# Reviewing a nanobody interface with an Enterococcus DUF2187 protein

The target, an Enterococcus DUF2187 domain-containing protein or one domain of it: MIQELVVGKSYEIQTKNFHRSFVGKIIDLSKERILVEIEQLSLIDSENFAVHAQVEVERLDIKRQLEDDYFFS

The starting nanobody: QVQLVESGGGLAQAGGSLRLSCAASGRTSSIKAMAWFRQPPGKEREFVAAGSLGYFATYYADSVKGRFTISRDNAKNTVYLQMNSLKPEDTAVYYCAASRYPKQPGEEFVAYWGQGTQVTVSS

In silico complex, binder last:
């Protein structure tokens, strides 16, 4: 079930611009735009992106909400 | 080979806003990211914000996060820095920078610098 998107929550995100899924926290949720801050990403994607990068994603890119107790951080 | 031209600097009051622009020209195909640095009076130049030119990924120094926004036009060779909620400590010469790396590297990886534009914030 797709969850309601909430600013400040972290999600598993998959976009065409990344080789693997990454973990992003929604930092802005307005009109036509979803802005996330990268919290974790695969090593292969770290060649082009870094943690704390902010990227715009689409709603369909967001796959699932992660629980606050996930072990990535 | 790459020329960076800043504009939009000037005088603002605390709490005010300014918008800086930086246009890149010349052999820009090797440029993967553009950034803003600033040098406050009597201090070392410090990172402010960066954006990659492919898929736009942005980075901010903690001191400006939430107040400054880097953006670009669709042509990917011009970036903007929208500076809101300005404080006197934002007073500095602001430099546009271009890098051959897509994520924000340190100053030592900057390939090209602009001439700088003065921003002065008075109380």

The site spans target residues S46 to E56, which pass through helix, loop and strand, along with N17, L35 and E37. The nanobody meets it with CDR2, K103 of CDR3, and two framework residues: Y60 lies against target Q54, and K65 forms a salt bridge with target E37. Numbering is sequential along each chain, not by an antibody scheme. All structures and binding effects here come from computation, not experiment.

## CDR2 and the target strand

The first mutant is M34->L/Y55->F/T58->M. Binder M34, in CDR1, has no steady target contact. Y55 rests on target N17, F49 and V55 and hydrogen-bonds to the E56 backbone, while T58 hydrogen-bonds to the Q54 backbone. On a quick pass, the set seems to help predicted binding, and it becomes the working design. F55 trades its hydrogen bond for contact with target F18, M58 keeps the backbone pairing and adds packing on Q54, and L34 stays out of contact. Extra nonpolar contact may explain the gain, but no change can be credited alone.

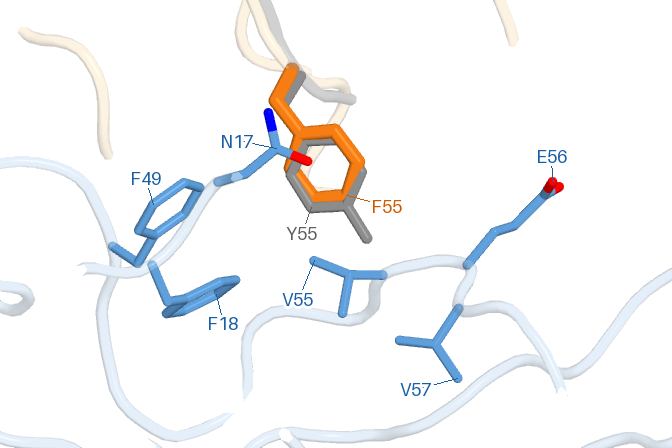
Y55->F, with the old side chain in gray, the new one in orange, and target residues including N17, F18, F49 and V55 in blue. Only one of the repeated predictions is pictured each time, with dashes for its possible hydrogen bonds; some don't hold up in repeat predictions, and the text doesn't count them.

## Around target residues 46 to 54

P102->L replaces a CDR3 proline that only grazes target E47 and N48. The variant is predicted to perform worse than the working design. L102 settles against N48, but binder K103 loses its own contact there. Leucine may displace its neighbor, or the loop may need proline's rigidity.

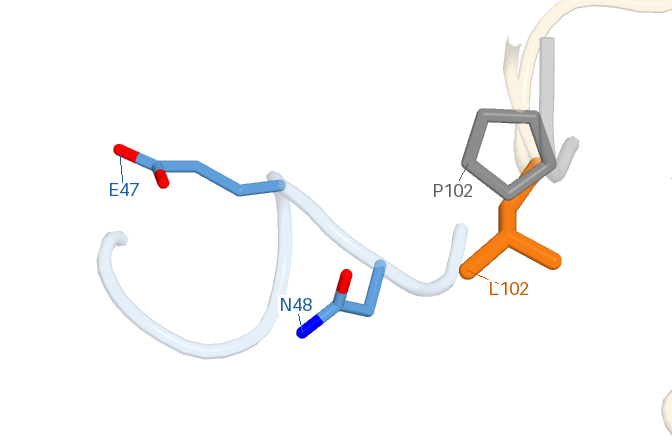
P102->L near target E47 and N48.

Y59->P removes a CDR2 tyrosine that hydrogen-bonds to the backbone of target A50 and lies against A50 and A53. The model suggests that this leaves affinity far lower, and no reliable complex emerges. Proline supplies neither ring packing nor a hydrogen-bond donor, and may also distort the backbone.

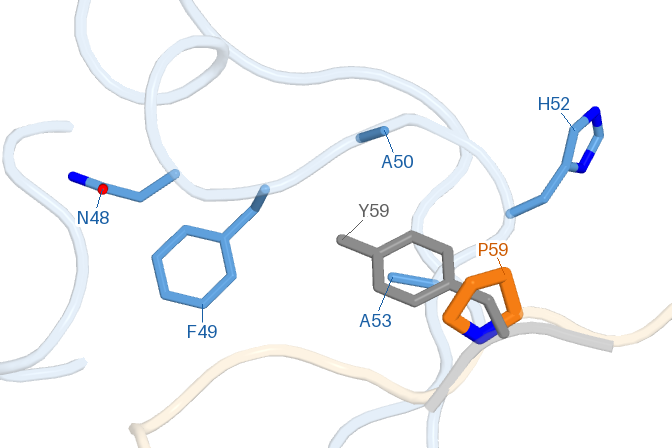
Y59->P, laid onto the earlier pose, near target F49, A50 and A53.

M58->T/K103->A/Q104->P alters the methionine on target Q54, a lysine that bonds to the S46 backbone and lies along N48, F49 and A50, and a glutamine with no steady contact. Our model suggests that this hinders recognition. T58 regains its original bonds to Q54, A103 merely brushes N48 and A50, and P104 stays clear. Binder Y59 picks up target H52, but that probably cannot replace the contacts of two long side chains.

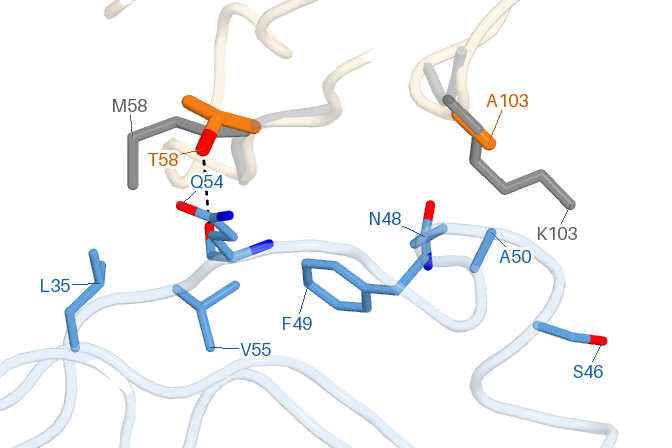
M58->T/K103->A near target S46, N48, F49, A50 and Q54.

M58->Y/Y59->I/K103->V changes the binder's partners for target Q54, A50 and the S46 backbone together. It seems to hurt predicted binding badly, leaving no dependable pose. Isoleucine and valine cannot make the side-chain hydrogen bonds they replace, though each change's share is unknown.

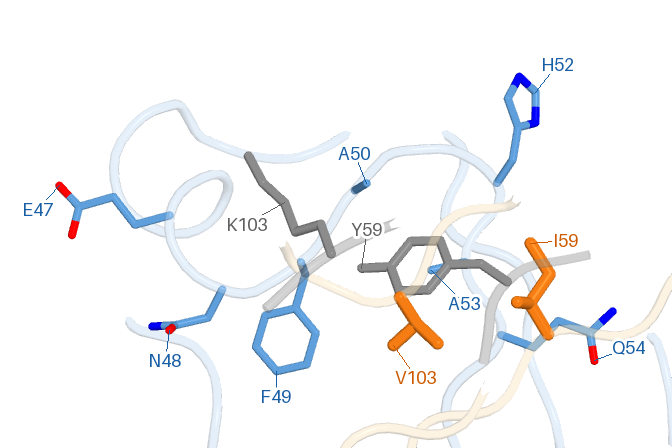
Y59->I/K103->V near target N48, F49, A50 and A53.

## The aromatic residues of CDR2

F55->R/F56->G/P102->T replaces the ring on target N17, F18, F49 and V55, a second ring that skims Q54 and V55, and the proline near E47 and N48. In the prediction, this variant performs far worse than the working design and cannot be placed with confidence. A charge on a largely nonpolar patch, beside a flexible glycine, is a plausible cause.

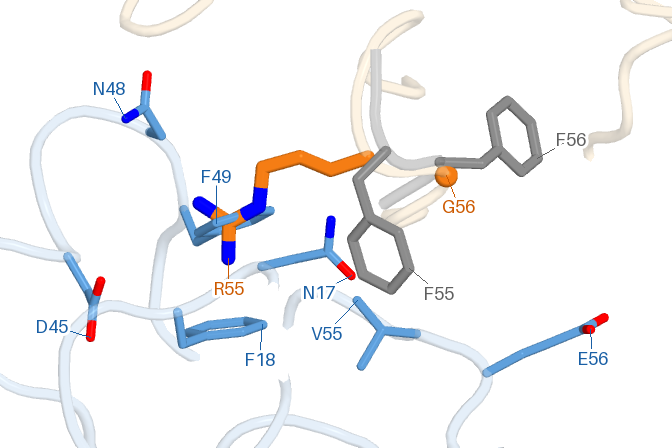
F55->R/F56->G, laid onto the earlier pose, near target N17, F18, F49 and V55.

Y59->G strips away the side chain that meets target A50 and A53. The model suggests much lower affinity and finds no convincing pose. With nothing else changed, this implies that the interface depends on the tyrosine.

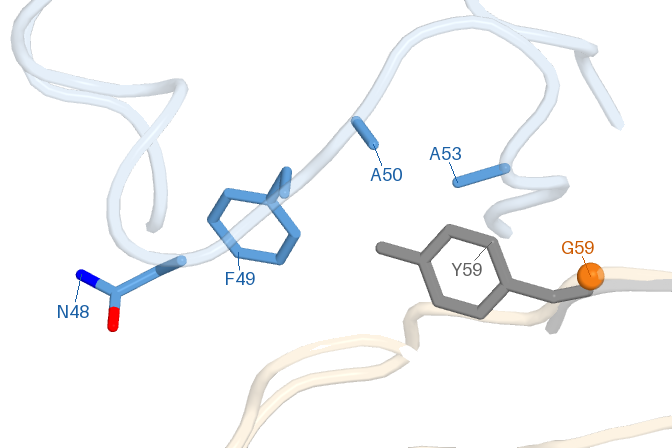
Y59->G, laid onto the earlier pose, near target A50 and A53.

Y59->F removes only the hydroxyl from that tyrosine, which bonds to the target A50 backbone. Our model suggests that even this greatly hinders recognition. The ring now touches H52 and A53, with neither bond nor packing at A50. The hydroxyl probably anchors the ring, so aromatic bulk alone is not enough.

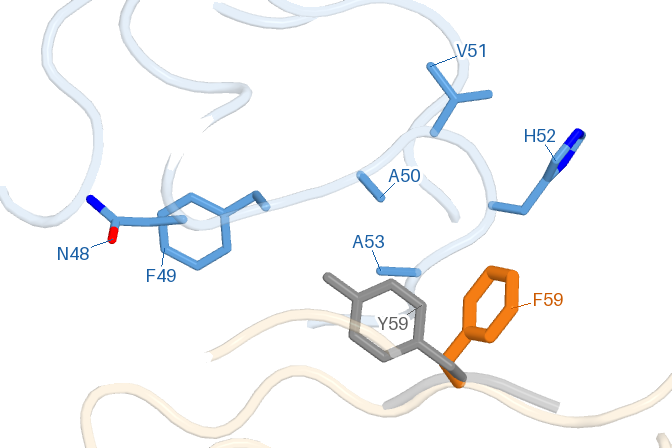
Y59->F near target A50, H52 and A53.

F55->I puts a branched aliphatic side chain in place of the ring on target N17, F18, F49 and V55. This seems to hurt predicted binding. I55 keeps N17 and F49 but loses F18 and V55, suggesting that it is suitably nonpolar but too small to span the patch.

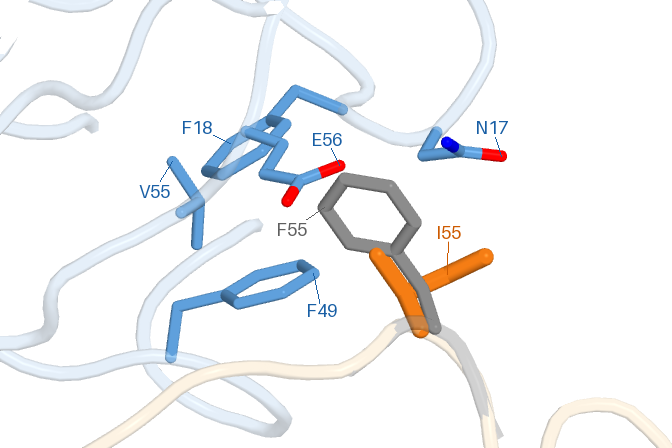
F55->I near target N17, F18, F49 and V55.

## CDR2 against target F49 and A50

A57->S adds a hydroxyl to the small binder residue resting on target F49. The variant is expected to perform worse than the working design. Serine still touches F49, so the contacts do not explain the drop. Burying a hydroxyl without a partner may be the cost.

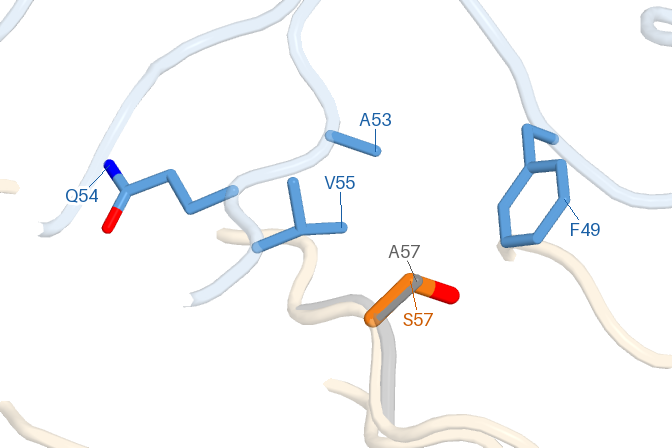
A57->S near target F49, A53, Q54 and V55.

F55->G/F56->G/Y59->R removes the binder's ring on the target F49 patch, the one skimming Q54 and V55, and the one bonded to A50. The model suggests that affinity falls a long way, with no trustworthy pose. Two glycines probably loosen the loop and give up packing, while arginine poorly mimics tyrosine.

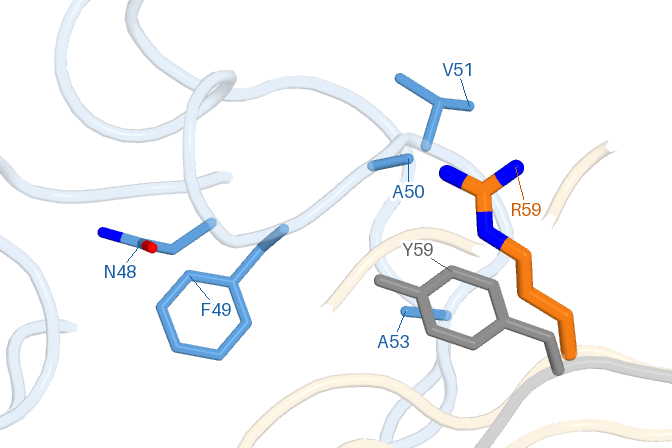
Y59->R, laid onto the earlier pose, near target F49, A50 and A53.

F55->R/Y59->K/P102->E puts charges at the binder positions facing target F49, A50 and N48. Our model suggests that this severely hinders recognition, and the binder finds no clear placement. Charged groups are costly to take out of water, and these may find no partners to repay that cost.

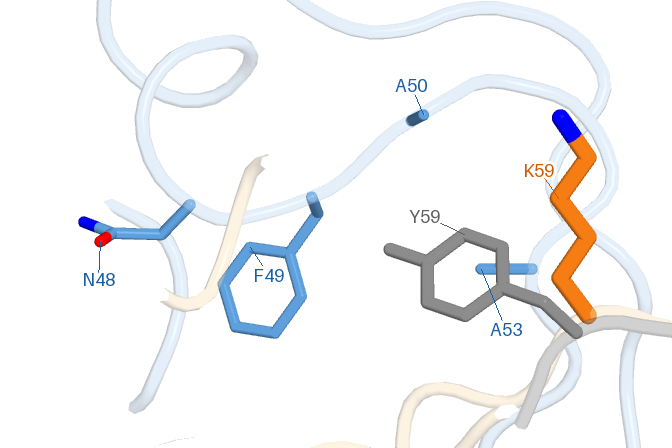
Y59->K, laid onto the earlier pose, near target F49, A50 and A53.

F55->Y/A57->R/Y59->Q changes two binder residues that touch target F49, along with the tyrosine bonded to A50. Predicted binding suffers heavily, and no reliable pose results. The starting design accommodates Y55, so suspicion falls on the loss of Y59 and on arginine crowding the space alanine filled.

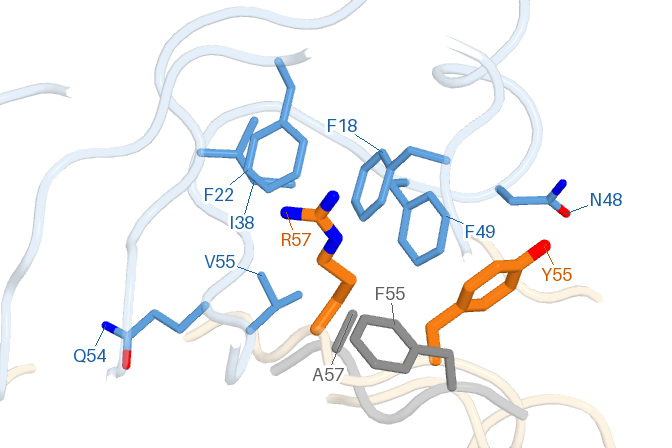
F55->Y/A57->R, laid onto the earlier pose, near target F18, F49 and V55.

## The patch around target N17 and F49

F55->D places a short acid where the ring covers target N17, F18, F49 and V55. The variant is predicted to perform far worse than the working design, with no credible complex. Aspartate covers little surface and probably resists burial among nonpolar side chains.

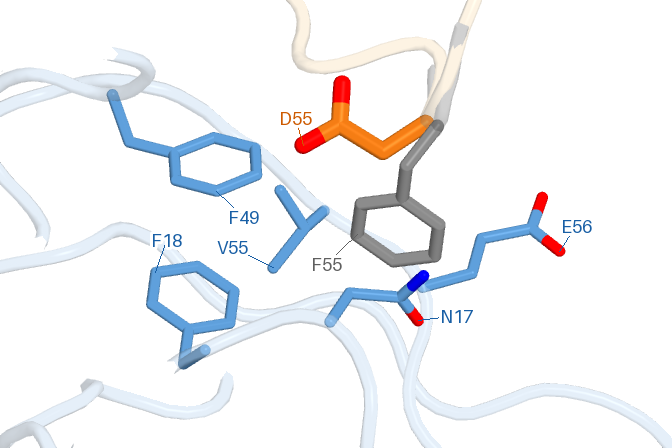
F55->D, laid onto the earlier pose, near target N17, F18, F49 and V55.

F55->H offers the same patch a smaller, polar ring. The model suggests that it leaves affinity far lower. H55 hydrogen-bonds to target N17 and touches N17 and F49, but loses F18 and V55. Isoleucine loses the same partners at less cost, so polarity likely adds a penalty that the new bond does not repay.

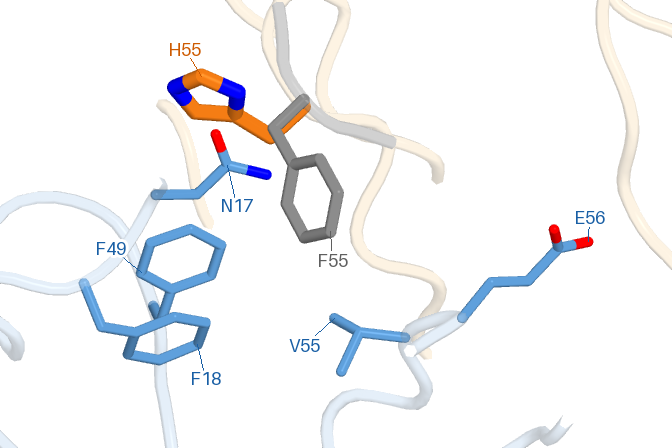
F55->H near target N17, F18, F49 and V55.

F55->N/M58->Y/Y59->I replaces the binder residues on target F49, Q54 and A50. Our model suggests that this strongly hinders recognition, and the pose is uncertain. A polar residue at 55 and the loss of Y59 could each account for that, so little can be said about Y58.

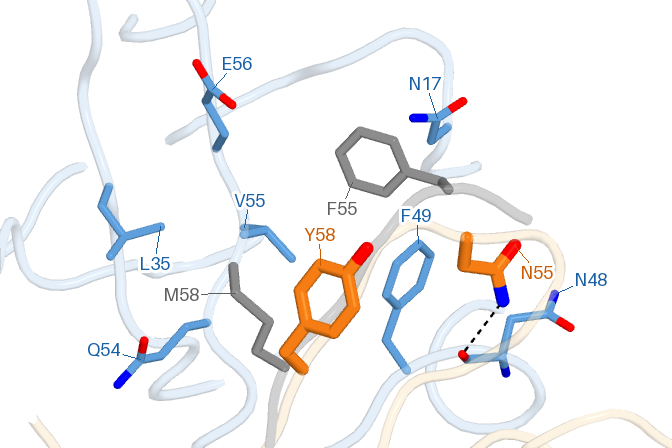
F55->N/M58->Y near target N17, F49, Q54 and V55.

F56->I changes the ring that only skims target Q54 and V55. It seems to help predicted binding and is carried into the working design. I56 sits on target N17 and F49, binder L53 gains N48 and F49, and F55 lets go of N17, F49 and V55. The loop appears to repack, perhaps because the smaller side chain lets aliphatic groups close around F49.

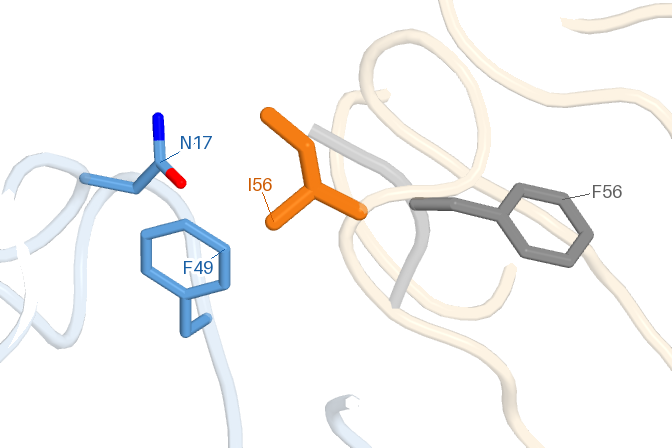
F56->I near target N17 and F49.

L53->I/Y59->W/K103->T alters the leucine on target N48 and F49, the tyrosine bonded to A50, and the lysine now running from S46 to A50. The variant is predicted to perform far worse than the working design, without a dependable pose. Tryptophan lacks the hydroxyl and threonine lacks lysine's reach, though the effects cannot be separated.

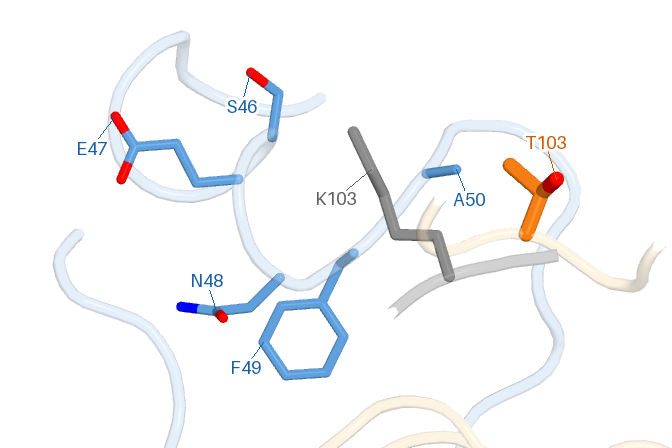
K103->T near target S46, E47, N48, F49 and A50.

L53->N/I56->L/P102->E changes the leucine on target N48 and F49, the isoleucine on N17 and F49, and the proline grazing E47 and N48. The model suggests much lower affinity. N53 keeps only F49, L56 touches N17 and V55, E102 just brushes N48, and binder K103 loses F49. Thinner packing around F49 is a likely cause, and E102 may also be repelled by target E47.

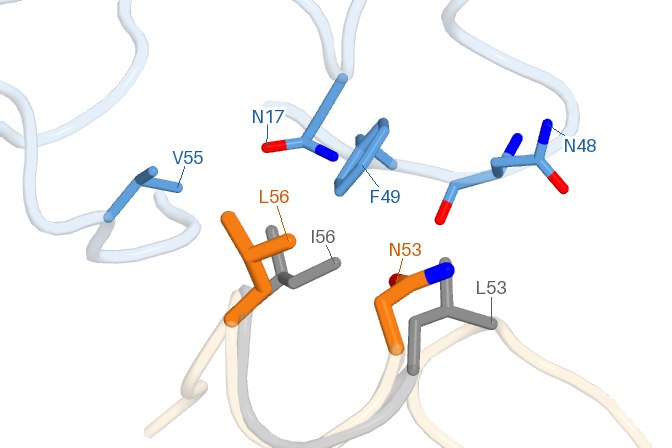
L53->N/I56->L near target N17, N48, F49 and V55.

## What the target asks of a binder

The best design carries M34->L/Y55->F/F56->I/T58->M. It is predicted to bind far better than the start, with a confidently modelled interface.

Its sequence: QVQLVESGGGLAQAGGSLRLSCAASGRTSSIKALAWFRQPPGKEREFVAAGSLGFIAMYYADSVKGRFTISRDNAKNTVYLQMNSLKPEDTAVYYCAASRYPKQPGEEFVAYWGQGTQVTVSS

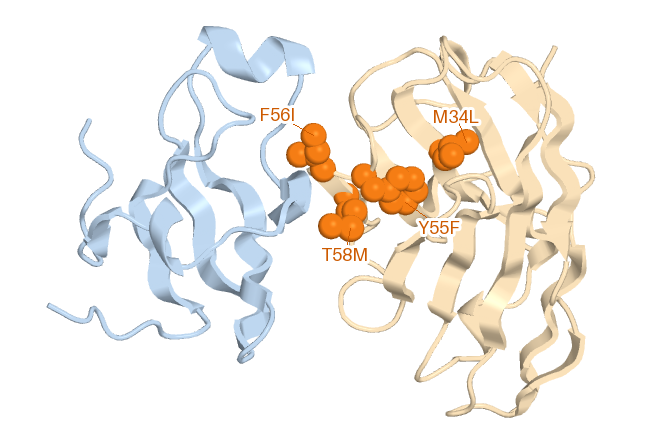
The final complex, with the target in pale blue, the binder in pale orange, and side chains that differ from the start as orange spheres.

The predictions favor nonpolar packing around target F49, supplied by binder L53, I56 and a small A57. They favor tyrosine at 59, whose hydroxyl appears to hold the target A50 backbone. Binder M58 pairs its backbone with target Q54 and packs on it, while the long K103 reaches the S46 backbone and lies along E47 to A50. Both are worth keeping, though neither is changed alone. Framework Y60 on target Q54 and K65 on target E37 persist but are untested.

At binder position 55, the predictions prefer phenylalanine to smaller or polar residues, but those comparisons precede F56->I, after which F55 is no longer a main contact. They argue against replacing Y59, even with phenylalanine, against adding polarity or charge around target F49, and against swapping P102 for leucine to gain a contact at K103's expense.